# Designing an antibody Fv against an OmpR/PhoB-type domain

The target was an OmpR/PhoB-type domain-containing protein from Bacillota.

Target sequence: MRKVVVVTFTDDEEDELNELLYFLNHKGRTDMKGSRGKVLDYEDLKINAVYRSVECQGEQVRLTNYEFEILYLLARNPGQVFSKEQIYTRVWKEPYYGAEDNVMGIIRRIRKKIEPDSAKPRYILNVWGMGYKFNGELMK

Starting Fv, with heavy (HC) and light (LC) chains each numbered sequentially: VH: QVQLQQSDAELVKPGASVKISCKASGYDFEDFNYHWAKQKPEQGLEWIGYIDPDDGTTKYNEKFKGKATLTADKSSSTAYMQLNSLTSEDSAVYFCKRSGGSHWGQGTTLTVSS VL: DIQMTQSPASLSVSVGETVTITCRASENIKNYLAWYQQKQGKSPQLLVYAANKLADGVPSRFSGSGSGTQYSLKINSLQSEDFGSYYCQHYINRLVTFGGGTRLEIK

Predicted structure:
């Protein structure tokens, strides 16, 4: 006898939805649900929030949890400027204290993994004196 | 949950060495630096140095150069501090602290007994 | 090296009083200053960071102020649970230096 479970998620529960889809996929539930989560597709960079996976130039890119979270935060808000403090408090959900090198260091590691030339980044851009943004011109 | 679990208290002889561990859990170990501090009984906190586990970079307070050696093991998510040539002046509680936020280990008491 | 001078070294005060602890840096530390409370036998607990921002869960009777080289921690209406040691700490340029500490005794 087959059983069906129906679960609904609000727009602000996207992370919970992605976690459920990730779990179901790893249990071999491959029926049709793979299209649920949003894939961010920017030229040679693809970000899958459901699988928490990143492809660059067709190759899988291995990111740490916080590398993925920062990349996804910026990439799902293209063109929006985030200060280091905003990035930290959104991702770690704790006070921005003693973390000045931490955010810059993680962004440097992300760039090394996804940018064609990390010294001239195409995806994650500096906004001098303000912070970082994902390149809004990639939305075309 | 973010947690830093330090190794148990140590009782050692003068002239020996000791290695204190600080095991991280609840986050990606390599995303932060790890600081160490010394506190003698009824006294203030004294910074020893830090290590960046991503590339192994260290920085030491001049007072502790030659006394302390900081290392980290990414595979076990553990920071280490080795103290050499122990004397009674090294008897203290030693803390590890993650950079970012306010996350401290519980402290490791070192007693150097002649 | 940036020196941190904390005063007073100790205080003996009654519940309900207002206490001010000061910390002076030898150079401008640009509000990269934290205040910690430490109970005997425990790890330090963050009270204030960035000179004037309260950490989560810290009662509003605590406040930090100051800029440049001069910083203060104020405790209004002292409670019995506020006894212990207090430390200022700069964290400018990834360096760490603690003030000498203030032992707060409630009497």
């Amino acid at each position: 006898m087959r059983k069906v479970v129906v679960v609904t998620f609000t727009d602000d529960e996207e992370d919970e939805l992605n976690e459920l889809l990730y779990f179901l996929n790893h249990k071999g539930r491959t029926d049709m649900k793979g299209s649920r989560g949003k894939v961010l597709d920017y030229e040679d960079l693809k970000i899958n929030a459901v699988y928490r996976s990143v492809e660059c130039q067709g190759e899988q890119v291995r990111l740490t949890n916080y590398e993925f979270e920062i990349l996804y935060l910026l990439a799902r808000n293209p063109g929006q400027v985030f200060s280091k403090e905003q990035i930290y408090t959104r991702v770690w959900k704790e006070p921005y204290y003693g973390a000045e090198d931490n955010v810059m260091g993680i962004i440097r590691r992300i760039r090394k993994k996804i940018e064609p030339d990390s010294a001239k980044p195409r995806y994650i851009l500096n906004v001098w004196g303000m912070g970082y943004k994902f390149n809004g011109e990639l939305m075309k | 949950q973010v947690q830093l679990q330090q190794s148990d208290a140590e009782l050692v002889k003068p002239g020996a060495s000791v290695k204190i561990s600080c095991k991280a859990s609840g986050y990606d170990f390599e995303d932060f630096n790890y600081h160490w501090a010394k506190q003698k009984p009824e006294q203030g906190l004294e910074w020893i140095g830090y290590i960046d586990p991503d590339d192994g970079t260290t920085k030491y307070n001049e007072k502790f150069k030659g006394k302390a050696t900081l290392t980290a093991d990414k595979s076990s998510s553990t920071a280490y501090m080795q103290l050499n040539s122990l004397t009674s002046e090294d008897s203290a509680v030693y803390f590890c602290k993650r950079s970012g936020g306010s996350h401290w280990g519980q402290g490791t008491t070192l007693t150097v007994s002649s | 090296d940036i020196q941190m001078t904390q005063s007073p070294a100790s205080l003996s005060v009654s519940v309900g009083e207002t206490v001010t602890i000061t910390c002076r840096a030898s150079e401008n530390i640009k509000n990269y200053l934290a205040w910690y409370q430490q109970k005997q036998g425990k790890s330090p607990q963050l009270l204030v960071y960035a000179a004037n921002k309260l950490a989560d869960g810290v009662p509003s009777r605590f406040s930090g102020s100051g800029s440049g080289t001069q910083y203060s921690l104020k405790i209004n209406s002292l409670q019995s649970e506020d006894f212990g040691s207090y430390y200022c700490q700069h964290y400018i340029n990834r360096l760490v230096t603690f003030g000498g500490g203030t032992r707060l005794e409630i009497k």

All structures and binding effects here are model predictions, so experiments might show something different.

## Round 1

As a result of substituting HC aspartate 28 to serine and HC glutamate 30 to tyrosine, predicted affinity fell sharply. Both original residues had touched target Thr64, and HC Asp28 had hydrogen-bonded to the target's Asn65 backbone. The variant could not be placed reliably, so the starting design remained the parent.

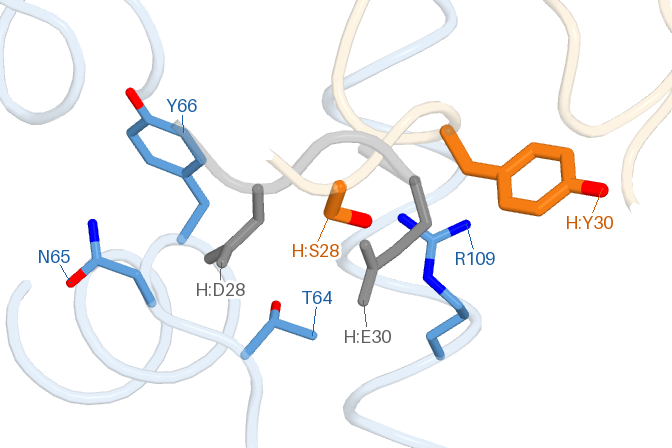
HC aspartate 28 to serine and glutamate 30 to tyrosine near target Thr64 and Asn65, with old side chains gray, new ones orange and target residues blue. Dashes in these pictures mark polar contacts in a single prediction; the text follows the consensus of the predictions, so the two can differ.

## Round 2

Changing HC aspartate 31 to tyrosine and LC tyrosine 91 to methionine left the modelled hold much looser than the parent's. HC Asp31 had formed a salt bridge with target Arg109, which tyrosine cannot do, and LC Tyr91 had rested against target Tyr97 and Gly98. No dependable pose emerged.

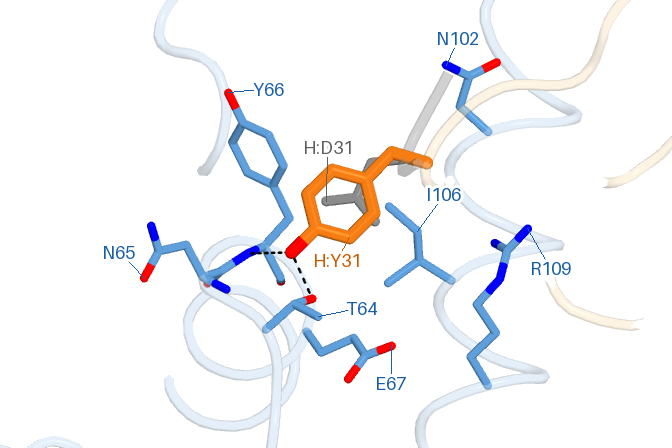
HC aspartate 31 to tyrosine near target Tyr66, Asn102 and Arg109.

## Round 3

The effect of HC arginine 98 to tryptophan, HC glycine 100 to threonine and LC tyrosine 91 to lysine on predicted binding was strongly detrimental. The pose was uncertain. Tryptophan could not replace the arginine's salt bridge to target Glu94, and threonine may have crowded the glycine's backbone hydrogen bond with target Gly98.

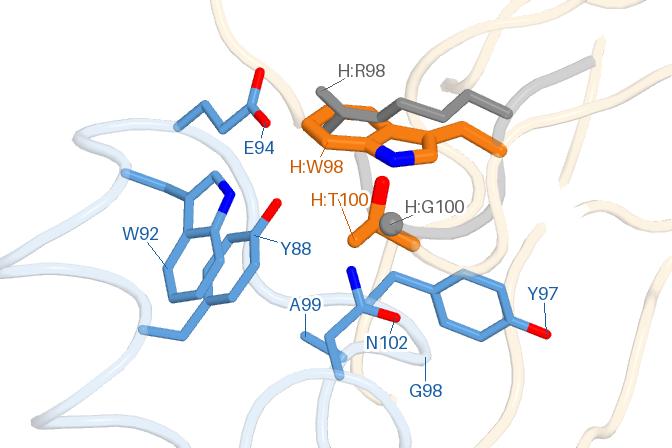
HC arginine 98 to tryptophan and glycine 100 to threonine near target Glu94 and Gly98.

## Round 4

With HC aspartate 31 to asparagine, phenylalanine 32 to isoleucine and glycine 100 to alanine in place, the target was predicted to be engaged worse than by the parent. Placement was again unreliable. The substitutions removed a charge facing target Arg109, a ring against target Trp92 and a flexible glycine, any of which might have mattered.

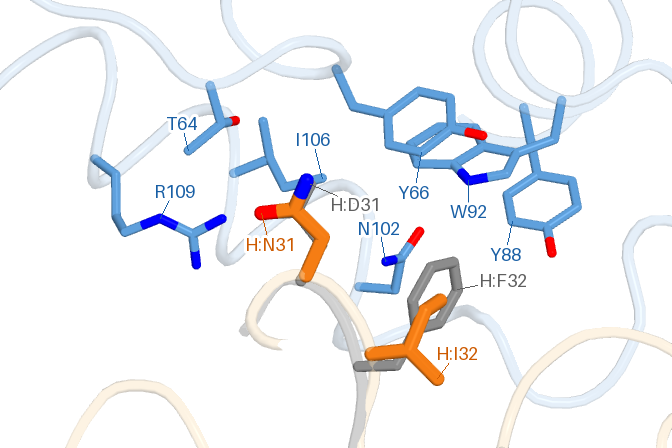
HC aspartate 31 to asparagine and phenylalanine 32 to isoleucine, overlaid on the parent's pose near target Trp92 and Arg109.

## Round 5

As a result of HC threonine 57 to tyrosine, LC tyrosine 32 to lysine and LC arginine 94 to serine, predicted affinity rose greatly. HC Tyr57 lay against target Arg108, where threonine had made no lasting contact, and LC Lys32 added a salt bridge to target Glu100. LC Ser94 gave up the arginine's salt bridge to target Asp101, but the pose shifted and HC Asn33 hydrogen-bonded to that aspartate. No substitution could be credited alone, and all three entered the new parent.

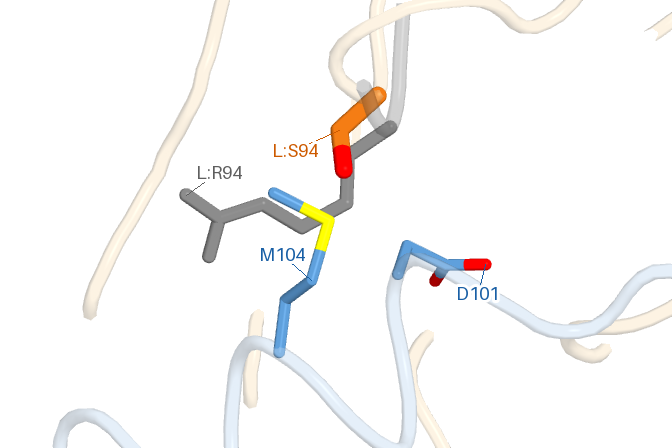
LC arginine 94 to serine near target Asp101 and Met104, with the old binder overlaid on the new pose.

## Round 6

Changing HC aspartate 54 to tyrosine and HC serine 99 to glutamate left the computed grip far looser. HC Tyr54 still touched target Arg109 but formed no salt bridge. HC Glu99 lost the serine's hydrogen bonds to target Asp101 and Asn102, and in the shifted pose HC Asn33 lost its bonds to Asp101 too. Repulsion between the glutamate and that aspartate may have contributed.

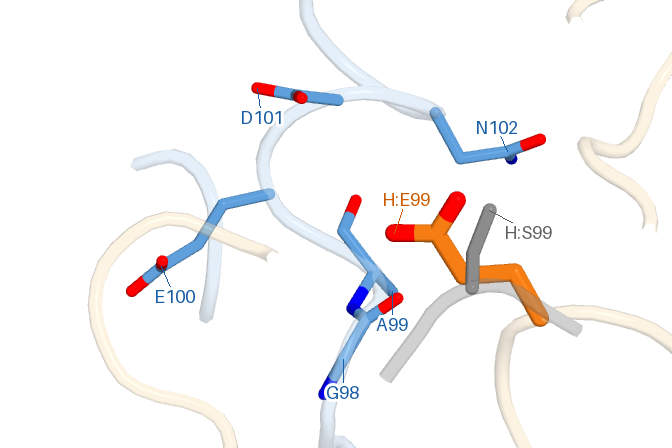
HC serine 99 to glutamate beside target Gly98, Ala99, Asp101 and Asn102.

## Round 7

The effect of HC phenylalanine 32 to arginine, HC aspartate 55 to glutamate and LC alanine 55 to methionine on modelled binding was highly unfavorable. HC Glu55 kept the salt bridges to target Arg108 and Lys112, suggesting that the cost lay elsewhere. HC Arg32 abandoned target Trp92 and paired with target Glu94, which HC Arg98 released. LC Met55 lost the alanine's contact with target Tyr97.

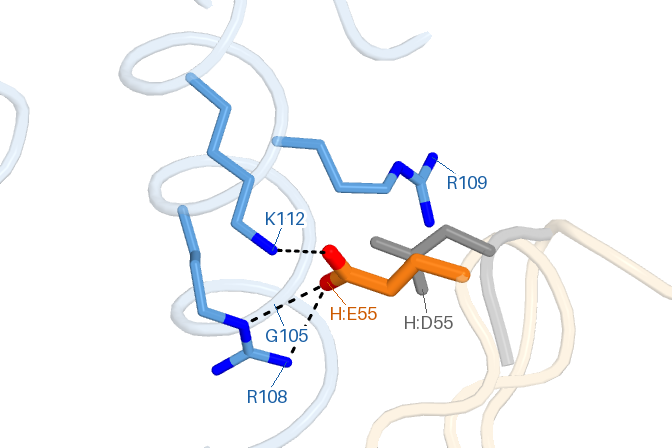
HC aspartate 55 to glutamate near target Arg108, Arg109 and Lys112.

## Round 8

With HC aspartate 54 to threonine, HC aspartate 55 to glycine and LC tyrosine 91 to isoleucine in place, predicted engagement was far worse than the parent's. Removing both carboxylates erased their salt bridges to target Arg108, Arg109 and Lys112, plausibly a heavy cost on so basic a helix. LC Ile91 touched target Tyr97 and Gly98 but lost Glu100.

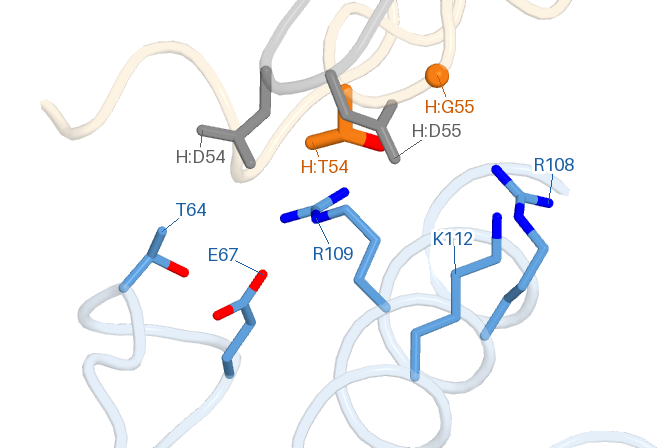
HC aspartate 54 to threonine and aspartate 55 to glycine facing target Arg108, Arg109 and Lys112.

## Round 9

After HC asparagine 33 to glycine and LC tyrosine 91 to leucine, computed affinity decreased. Glycine lost the asparagine's hydrogen bonds to target Asp101. LC Leu91 touched that aspartate instead of target Gly98 and Glu100, but a hydrocarbon side chain could not replace those bonds.

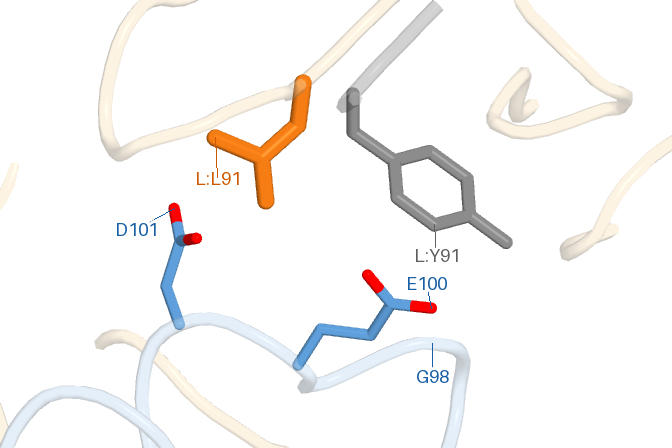
LC tyrosine 91 to leucine near target Gly98, Glu100 and Asp101.

## Round 10

Substituting HC tyrosine 57 to isoleucine and LC aspartate 56 to valine loosened the predicted hold. Neither new residue kept a stable contact, so the ring against target Arg108 and the hydrogen bonds to target Tyr97 were both gone. The pose also moved, separating HC Asn33 from its bonding partner, target Asp101.

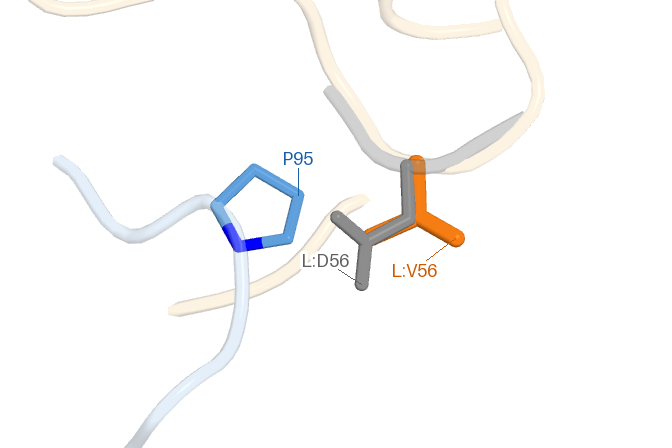
LC aspartate 56 to valine near target Pro95, with the old binder overlaid on the new pose.

## Round 11

The effect of HC asparagine 33 to serine and HC arginine 98 to lysine on predicted binding was severely detrimental. No trustworthy pose was found. Although both substitutions were conservative, the shorter side chains may have reached target Asp101 and Glu94 poorly.

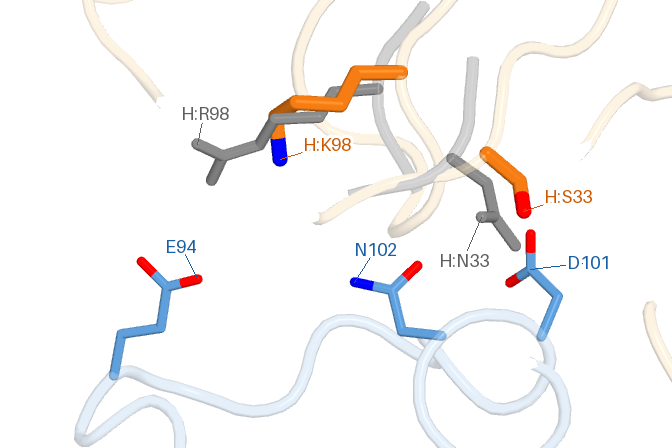
HC asparagine 33 to serine and arginine 98 to lysine near target Glu94 and Asp101.

## Round 12

With HC serine 99 to glutamate and HC glycine 100 to glutamate in place, modelled engagement was much worse than the parent's. The serine had hydrogen-bonded to target Asp101 and Asn102, while the glycine had only grazed the adjoining loop. The pose was unresolved, but two added carboxylates near target Glu100 and Asp101 probably invited repulsion.

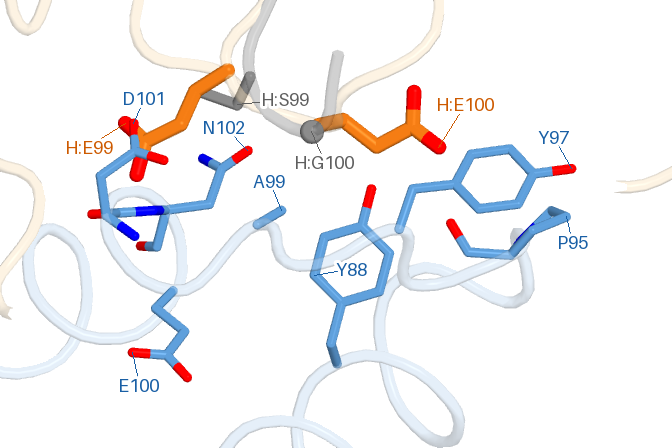
HC serine 99 and glycine 100, each to glutamate, overlaid on the parent's pose near target Tyr97, Glu100 and Asp101.

## Round 13

As a result of LC lysine 32 to tyrosine, tyrosine 91 to glutamine and serine 94 to threonine, predicted affinity declined. LC Gln91 hydrogen-bonded to target Asp101, and LC Thr94 settled against target Asp101 and Met104. These gains apparently did not offset the lost salt bridges from LC Lys32 to target Glu100 and HC Arg98 to target Glu94.

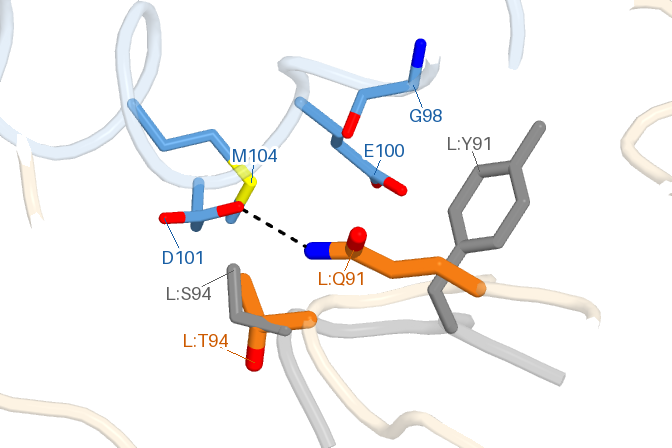
LC tyrosine 91 to glutamine and serine 94 to threonine near target Glu100, Asp101 and Met104.

## Round 14

Changing HC aspartate 54 to glutamate and LC aspartate 56 to phenylalanine left the modelled hold tighter than the parent's. HC Glu54 reached target Thr64 and still touched Arg109, but lost that salt bridge and remained near the like-charged target Glu67. LC Phe56 retained only its backbone hydrogen bond to target Tyr97. The contacts did not readily explain the gain. Both substitutions were carried forward.

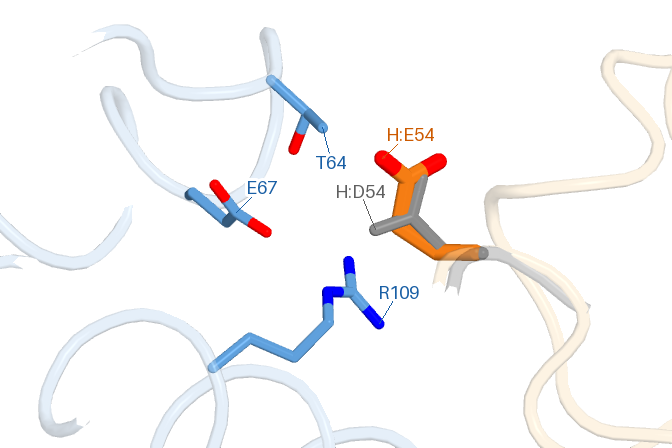
HC aspartate 54 to glutamate near target Thr64, Glu67 and Arg109.

## Round 15

The effect of HC aspartate 31 to glutamate, HC serine 99 to glutamate and LC valine 96 to arginine on predicted binding was favorable. The longer HC Glu31 gained hydrogen bonds to target Thr64 and the Asn65 and Tyr66 backbones, plus a salt bridge to Arg109. HC Glu99 bonded to the backbones of target Asp101 and Asn102. LC Arg96 formed a salt bridge with that aspartate, which valine had not steadily touched. This positive charge may have offset the repulsion suspected for HC Glu99 in rounds 6 and 12. All three substitutions were kept.

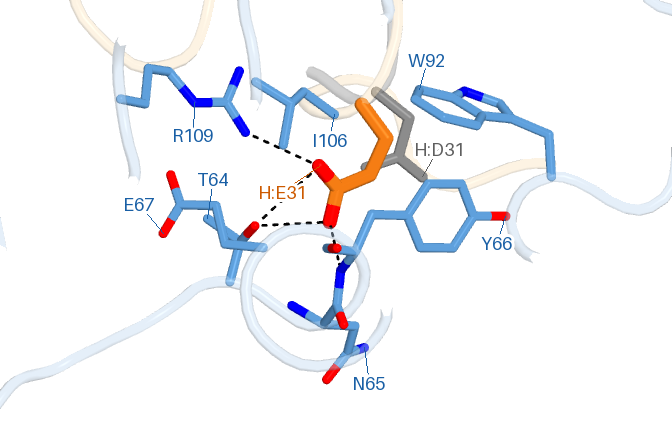
HC aspartate 31 to glutamate near target Thr64, Asn65, Tyr66 and Arg109.

## What the predictions favor

The best design combined the substitutions of rounds 5, 14 and 15. It had a confidently modelled interface and was predicted to bind far better than the starting Fv.

Final sequence: VH: QVQLQQSDAELVKPGASVKISCKASGYDFEEFNYHWAKQKPEQGLEWIGYIDPEDGYTKYNEKFKGKATLTADKSSSTAYMQLNSLTSEDSAVYFCKREGGSHWGQGTTLTVSS VL: DIQMTQSPASLSVSVGETVTITCRASENIKNKLAWYQQKQGKSPQLLVYAANKLAFGVPSRFSGSGSGTQYSLKINSLQSEDFGSYYCQHYINSLRTFGGGTRLEIK

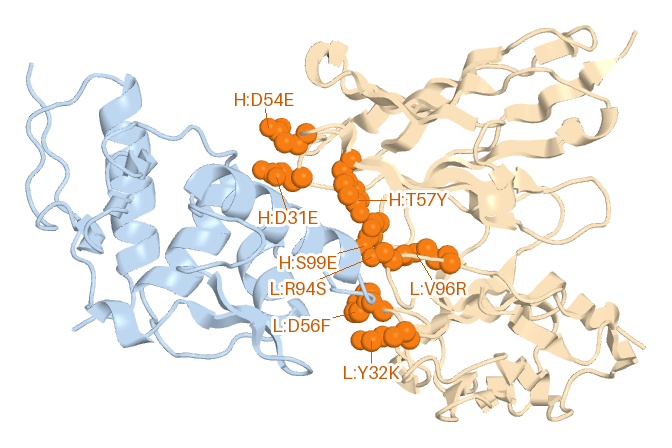
The final complex, with the target pale blue, the binder pale orange and side chains that differ from the start as orange spheres.

Because substitutions always came in groups, preferences at single positions remain inferences. Against the target's basic helix (Arg108, Arg109 and Lys112), the predictions favor carboxylates at HC 31, 52, 54 and 55, with tyrosine at HC 57. Against its acidic residues, they favor positive partners: HC Arg98 for Glu94, LC Lys32 for Glu100, LC Arg96 for Asp101 and LC Lys53 for Glu85.

Between these charges, they favor HC Phe32 on target Trp92, LC Leu46, Tyr49 and Ala55 around target Tyr97, and LC Tyr91 on target Gly98 and Glu100. HC Asn33 and Glu99 supply hydrogen bonds to the target's backbone around Asp101.

The predictions argue against stripping the heavy chain's acidic patch, enlarging HC Gly100, shortening HC Asn33, replacing HC Arg98 or LC Tyr91, or adding negative charge near target Asp101 without a positive partner.